Side-chain preferences of a minibinder against a GyrI-like domain

The target is a GyrI-like domain-containing protein from Actinomycetes, and the sequence used here may be one domain of it. Its binding site is largely helical, with adjoining loops and strands, and mixes hydrophobic patches with polar and charged side chains.

The target sequence is: MIPTSVVCSSASTCSASRPSWNTRTAVAALKRLLDPANTVEVSRRTTAEIVAASIAETVAAQDILSWYADAMAEVDAALAAAGQSATGPPGGLYDNALFTDERGRLEVYVPVREPPRSGRVEPLVIPSTDLACAVHRGAHTDIDVTYGALGVWVNQHELTIAGPVHETYLVGPRDTPTEHQWRTEIGWPIAPA

The starting design, an 89-residue minibinder rich in β-strands, is: MSDSDDDFEITMTKLGDGDGLQTEALASNTLRITDEDGDVVDLIATRDDDDFATLEATTADGVVEQRIRVNKAPLFLVGNNFLVIVRAR

Computed backbone of the complex, before any changes:
Amino acid sequence: MIPTSVVCSSASTCSASRPSWNTRTAVAALKRLLDPANTVEVSRRTTAEIVAASIAETVAAQDILSWYADAMAEVDAALAAAGQSATGPPGGLYDNALFTDERGRLEVYVPVREPPRSGRVEPLVIPSTDLACAVHRGAHTDIDVTYGALGVWVNQHELTIAGPVHETYLVGPRDTPTEHQWRTEIGWPIAPA
Amino acid sequence: MSDSDDDFEITMTKLGDGDGLQTEALASNTLRITDEDGDVVDLIATRDDDDFATLEATTADGVVEQRIRVNKAPLFLVGNNFLVIVRAR
Repeated sequence: MIPTSVVCSSASTCSASRPSWNTRTAVAALKRLLDPANTVEVSRRTTAEIVAASIAETVAAQDILSWYADAMAEVDAALAAAGQSATGPPGGLYDNALFTDERGRLEVYVPVREPPRSGRVEPLVIPSTDLACAVHRGAHTDIDVTYGALGVWVNQHELTIAGPVHETYLVGPRDTPTEHQWRTEIGWPIAPA
Repeated sequence: MSDSDDDFEITMTKLGDGDGLQTEALASNTLRITDEDGDVVDLIATRDDDDFATLEATTADGVVEQRIRVNKAPLFLVGNNFLVIVRAR
């Protein structure tokens, strides 16, 4: 689970209004992940190349929320100054080492036609990538269910994880405060096992 | 060697606010996890054949289980504050 809390950068909104957050323990989560009734739909797709403006840094897990907020604000400011408009939803590429090392490389991006160089903002080309994908609906308090379904699916299909996870914020807090309308695509790069 | 120390390794890495989680390896194929509320789950991997195993999660309330592939790559079980890896030898 790379950063359930990254998209919930408005921590007061996420934490204060989340009764379900208070009831999900690790024990309950493990049972749910292994329950055959888990019905998260997983698909496989090859993405198109994306040209984007990005910021990337190695960040400690406890700093991710504040880092993300500052990084995205800086990208947005650079795009406004350059007269660029987003060509698609924002996203992140998150190093799998965040799971094991409590720090890792985070790269956040906004797709644009002509990415500027300004401060920490650099051009990024995300290549065409073969992904196992699922769309998480709603608040991120239970996004672990979606990540778990992807992990089981990859194992079942004789595949292995081949790169950093892709999160695409199709509808997020930047678009609406209404959490049940949020949509986050999670894609893990895959290769034969 | 098949059901001995080398059949499985189940490990958990604690993430974020997971420092309240406790683990105990009851056997190479069995990991007990206790959360901050004192709830317990035993994860037990049992080989079915060369390619597959059954991974059980047993709590006071019952058992759920999942057939997993074990011959090529580990299974990753990701939660909000943990990563569990199930690997066969």

At the outset, binder residues V41, L43, L55, L77 and F82 cover the hydrophobic stretch of the target that includes V27, L30 and L34. The binder's sixth strand runs past target N155, Q156 and E158, while binder L15, V78 and L83 gather around target F99. All structures and outcomes described here are computed, and none has been tested experimentally. Each variant makes one substitution in the binder and is compared with the baseline, the best design up to that point.

The substitution of D to W at position 61 is predicted to be tolerated, with no net gain. The aspartate in this loop only grazes target K31, whereas the tryptophan lies against target V27 and makes a backbone hydrogen bond to K31. Binder T59 loses its own hydrogen bond to that lysine, so the changes may cancel. The starting design remains the baseline.

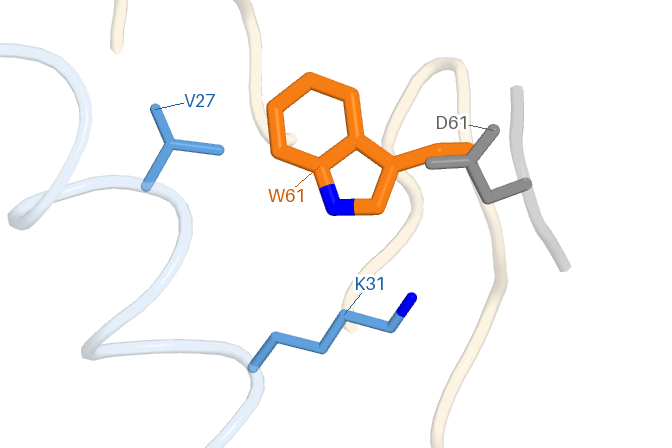
D to W at position 61 beside target V27 and K31, with the old side chain in gray, the new one in orange and target residues in blue. Only one of the repeated predictions is pictured each time, with dashes for its possible hydrogen bonds; a bond that most other predictions lack is treated as absent in the text.

Changing V to D at position 40 leaves the prediction about level and is not kept. Either residue makes only glancing contact with target V27 from the fourth strand, which suggests that the position is peripheral enough to accept a charge.

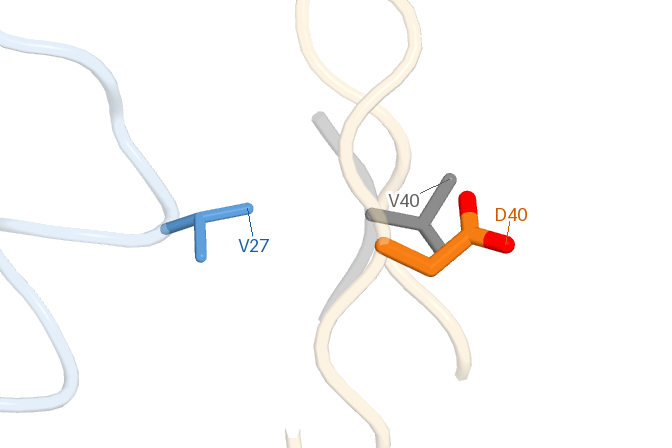
V to D at position 40, shown with target V27.

With K to R at position 14, the predicted effect is again neutral, and the lysine stays. This first-strand exchange preserves the positive charge, and neither side chain does more than brush target E102.

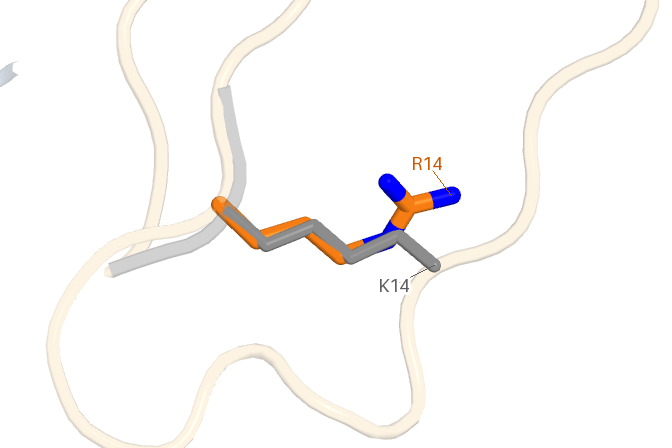
K to R at position 14, with no target residue close enough to be drawn.

The variant with P to A at position 74 comes out far behind in the prediction. The loop proline has no persistent contact with the target, yet without it the binder cannot be placed with confidence. Proline restricts backbone rotation, so it may hold the loop in a shape that positions the neighbouring interface strand.

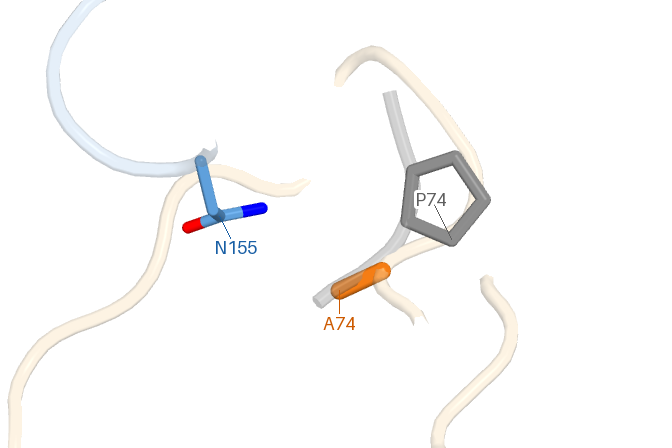
P to A at position 74, shown with target N155.

Substituting R to H at position 69 is predicted to be tolerated, and the baseline stands. Both residues rest against target N155 and E158 from the sixth strand and make a backbone hydrogen bond to N155. The arginine's salt bridge to E158 gives way to a histidine hydrogen bond, which may partly replace it. Elsewhere, binder Q66 gains a hydrogen bond to target Q156, and binder T59 loses one to target K31.

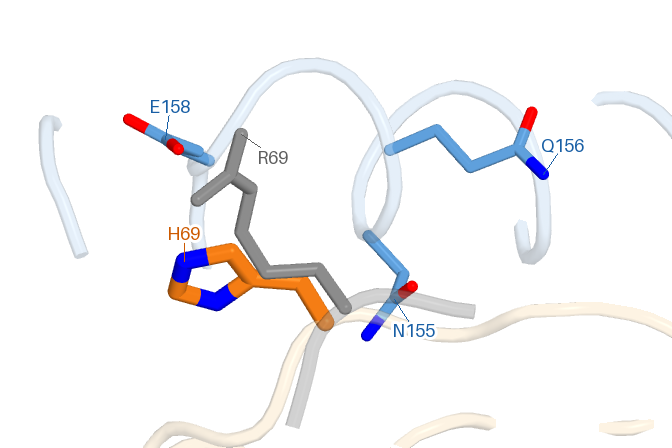
R to H at position 69, with target N155, Q156 and E158.

The change of I to V at position 33 comes out ahead in the prediction. In the third strand, isoleucine only skims target V27 and L30, while valine settles against L30. Both are β-branched and suit a strand, but valine is one carbon smaller and may fit more closely against the target helix. V33 enters the baseline.

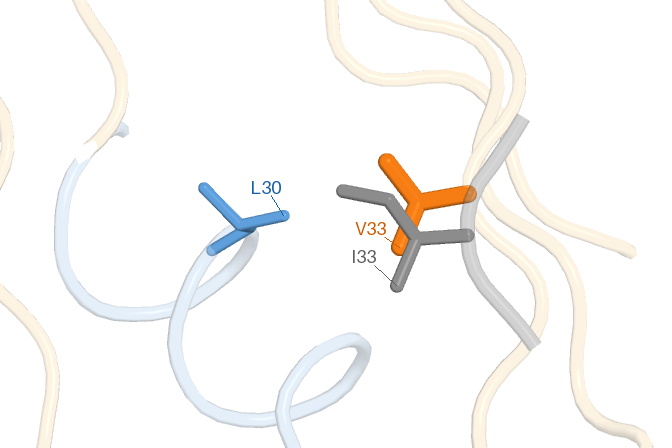
I to V at position 33, next to target L30.

A change of A to P at position 73 is predicted to be damaging. The loop alanine lightly touches target N155, L159 and A193, and proline makes fuller contact with target T160 and A193. However, binder V78 loses its contact with target W188. A second proline directly before P74 may shift the loop at the expense of the following strand.

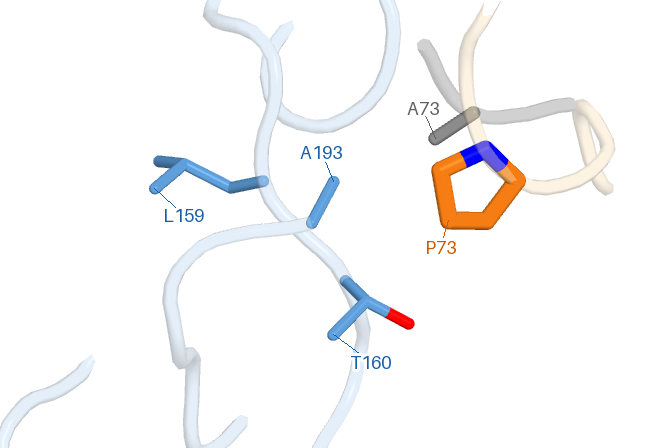
A to P at position 73, with target L159, T160 and A193.

Repeated on the baseline containing V33, R to H at position 69 falls behind in the prediction. Histidine preserves the hydrogen bonds to target N155 and the backbone of Q156, but this time no hydrogen bond replaces the salt bridge to E158, which may explain the different outcome. Packing also shifts: binder L15 and V78 lose target F99 and W188, respectively, while binder A73 and L77 gain target T160 and L30. The arginine is retained.

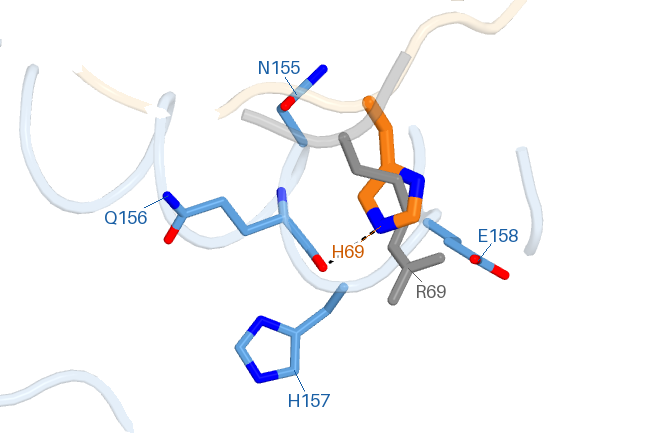
R to H at position 69, with target N155, Q156, H157 and E158.

The variant carrying A to W at position 73 also comes out behind in the prediction. Where alanine makes only marginal contacts, the large indole lies along target L159, T160 and I161. As with proline here, binder V78 parts from target W188, suggesting that a larger residue at this loop position disturbs packing nearby.

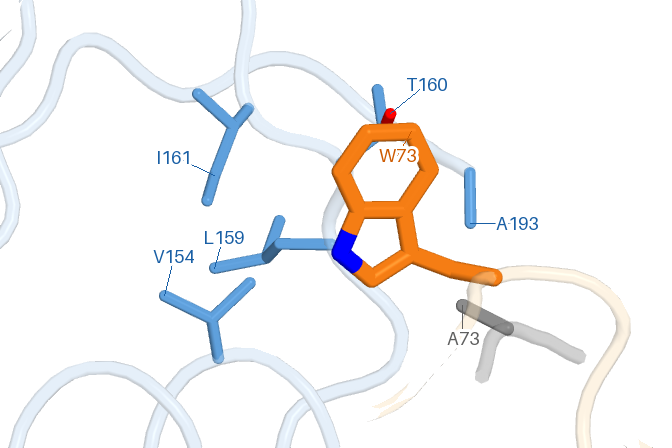
A to W at position 73, with target V154, L159, T160, I161 and A193.

Exchanging D to Y at position 17 makes little difference to the prediction and is not carried forward. The loop aspartate has no lasting target contact, whereas tyrosine reaches target R18 and W21. Binder F76 meanwhile loses contact with target I161, and the added aromatic packing outside the main site brings no net benefit.

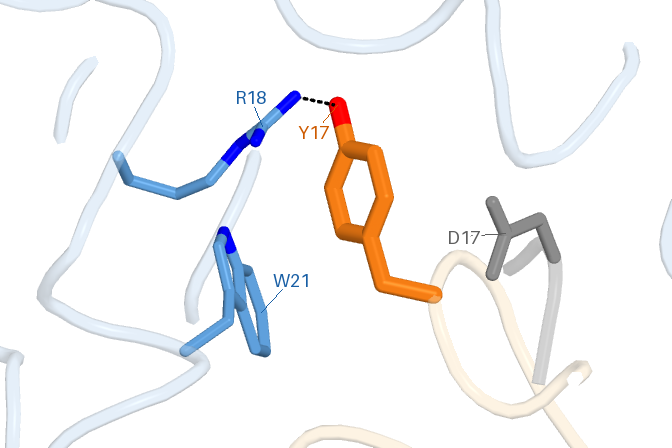
D to Y at position 17 near target R18 and W21, with the old binder laid onto the new pose.

The substitution of T to V at position 30 is predicted to be damaging. Neither residue engages the target steadily from this third-strand position, so the contacts do not explain the result. The two are similar in shape, and the threonine hydroxyl may matter to the binder's own structure or solvation.

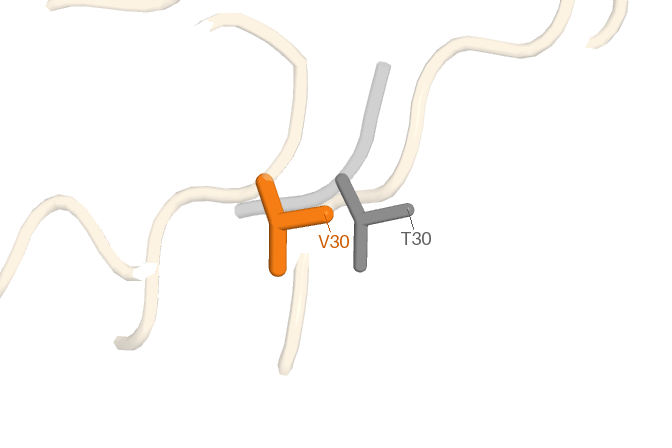
T to V at position 30, with no target residue near enough to appear.

With L to M at position 77, the design comes out behind in the prediction. Both side chains meet target L34 from the seventh strand, although the branched leucine may fit better than the flexible methionine. Binder F76 also loses target I161, but the same loss is tolerated in the position 17 variant and is unlikely to be the whole explanation.

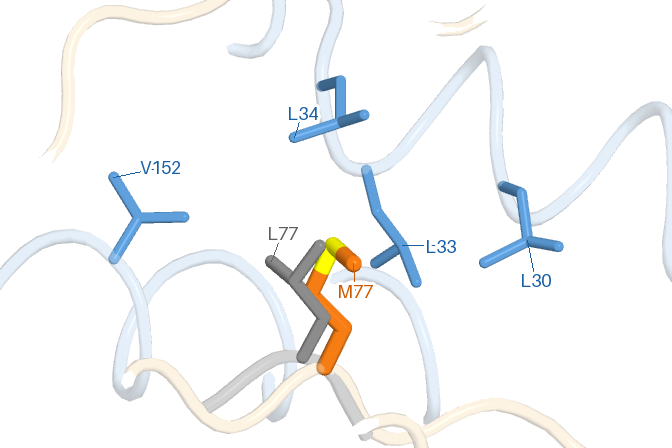
L to M at position 77, among target L30, L33, L34 and V152.

Changing L to T at position 83 is predicted to be advantageous. In the current baseline, this eighth-strand leucine merely grazes target T100. Threonine sits against target F99 and hydrogen-bonds to its backbone, while binder A73 gains contact with target T160. A short side chain with both a methyl and a hydroxyl group appears well suited to a spot offering a nonpolar ring beside an accessible backbone. T83 joins V33 in the baseline.

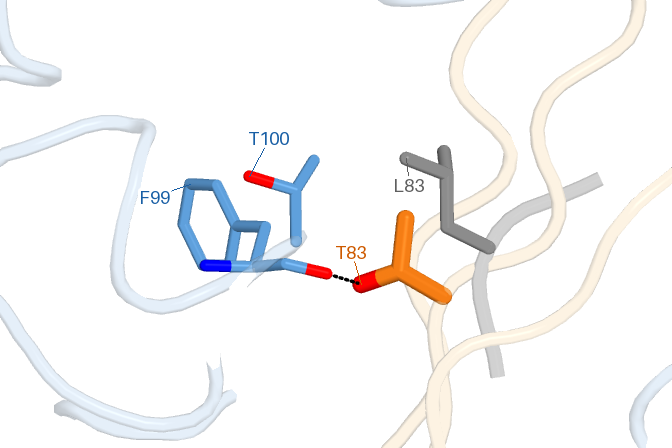
L to T at position 83, beside target F99 and T100.

The variant with F to W at position 52 moves ahead in the prediction. Phenylalanine in the fifth strand has no regular target contact, and tryptophan only just reaches target Q156. Binder R69 gains packing against target N155 while giving up its hydrogen bond to the Q156 backbone, and binder N71 forms one to the N155 backbone. The benefit may therefore be indirect, arising from an adjustment of this polar edge. W52 is carried forward.

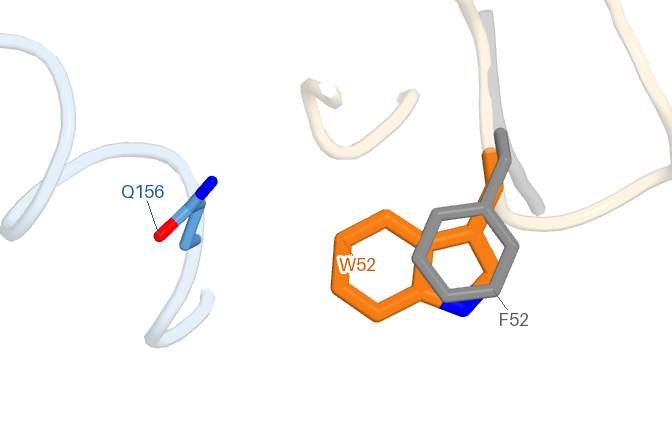
F to W at position 52, shown with target Q156.

The same exchange, F to W at position 76, is predicted to be advantageous as well. Phenylalanine in the seventh strand contacts only target I161. Tryptophan keeps that contact and extends to target N96, F99 and T100, although binder L75 loses target G151. The larger ring system seems to span the gap between a target strand and helix, and W76 becomes part of the baseline.

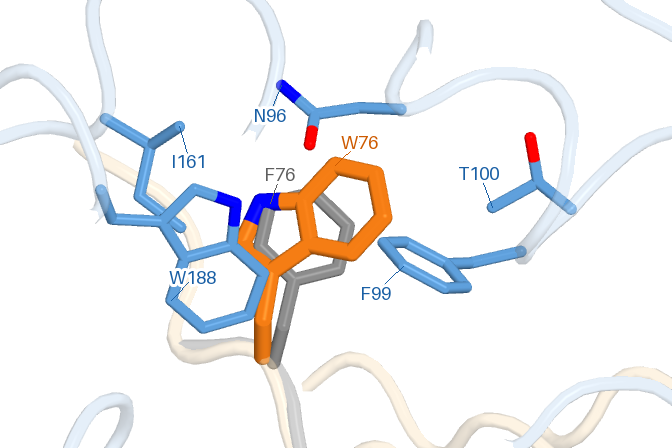
F to W at position 76, with target N96, F99, T100, I161 and W188.

Substituting L to R at position 55 is predicted to be severely damaging. The fifth-strand leucine rests on target L34, whereas arginine makes only slight contact with target L34 and N155. The likely cost is the exchange of a hydrophobic pairing for a charge beside a nonpolar surface. A new contact between binder L77 and target L33 does not compensate.

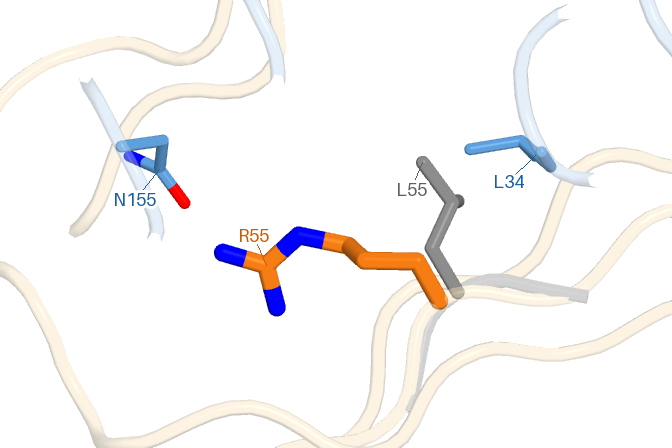
L to R at position 55, with target L34 and N155.

The change of Q to F at position 66 leaves the design far behind in the prediction. From the sixth strand, glutamine lies against target L34 and V152 and hydrogen-bonds to target Q156. Phenylalanine touches V152 and Q156 but loses both L34 and the hydrogen bond. This boundary between nonpolar and polar surfaces appears to suit a slender side chain with a polar tip.

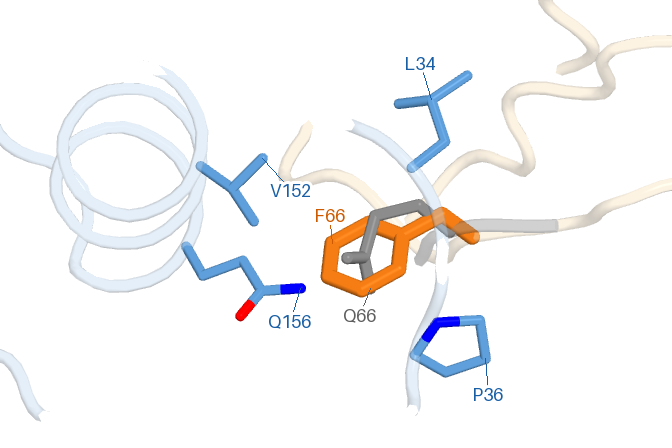
Q to F at position 66, with target L34, P36, V152 and Q156.

The substitution of V to M at position 84 is predicted to be tolerated. Valine in the eighth strand scarcely reaches target L30, while the longer methionine packs against it, as binder M12 now does too. Several binder residues already cover L30, which may be why more contact adds little. The baseline is unchanged.

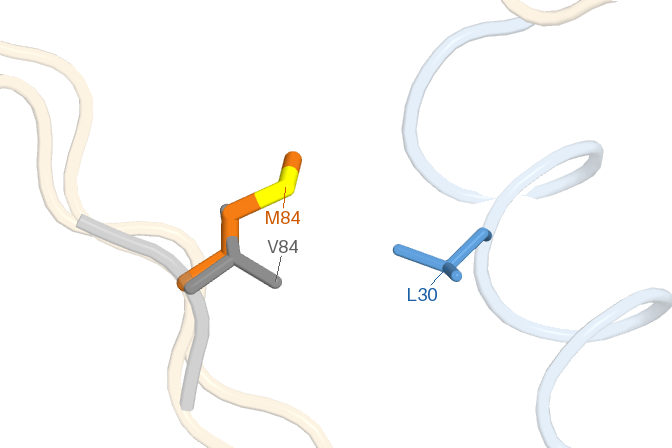
V to M at position 84, next to target L30.

The best design of the series combines I to V at position 33, F to W at position 52, F to W at position 76 and L to T at position 83. It comes out far ahead of the starting design in the prediction, and its interface is modelled with confidence.

Its sequence is: MSDSDDDFEITMTKLGDGDGLQTEALASNTLRVTDEDGDVVDLIATRDDDDWATLEATTADGVVEQRIRVNKAPLWLVGNNFTVIVRAR

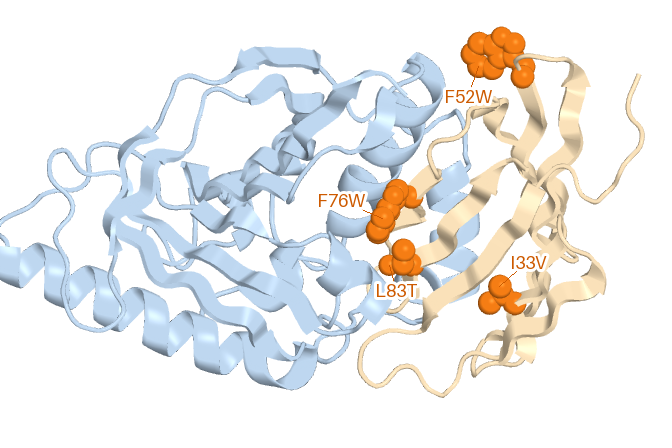
The whole final complex, with the target in pale blue, the binder in pale orange and the side chains that differ from the start as orange spheres.

Against this target, the predictions favor a binder that covers target V27, L30 and L34 with well-fitted hydrophobic side chains, supplied here by V33, V41, L43, L55 and F82, with leucine preferred to methionine at position 77. Around target F99, they favor a broad aromatic residue at position 76 that also reaches target I161, and a small hydrogen-bonding residue at position 83, with binder V78 held against target W188. Along target N155, Q156 and E158, they favor polar partners, namely glutamine at position 66 and arginine at position 69, perhaps helped indirectly by tryptophan at position 52.

The predictions disfavor arginine in place of the hydrophobic L55, an aromatic ring in place of Q66, and proline or tryptophan in place of the small A73. They also favor keeping binder P74 and T30, although neither steadily touches the target. Extra packing from positions 17, 61 and 84 brings no predicted gain, so the placement and chemistry of a contact appear to matter more than added surface alone.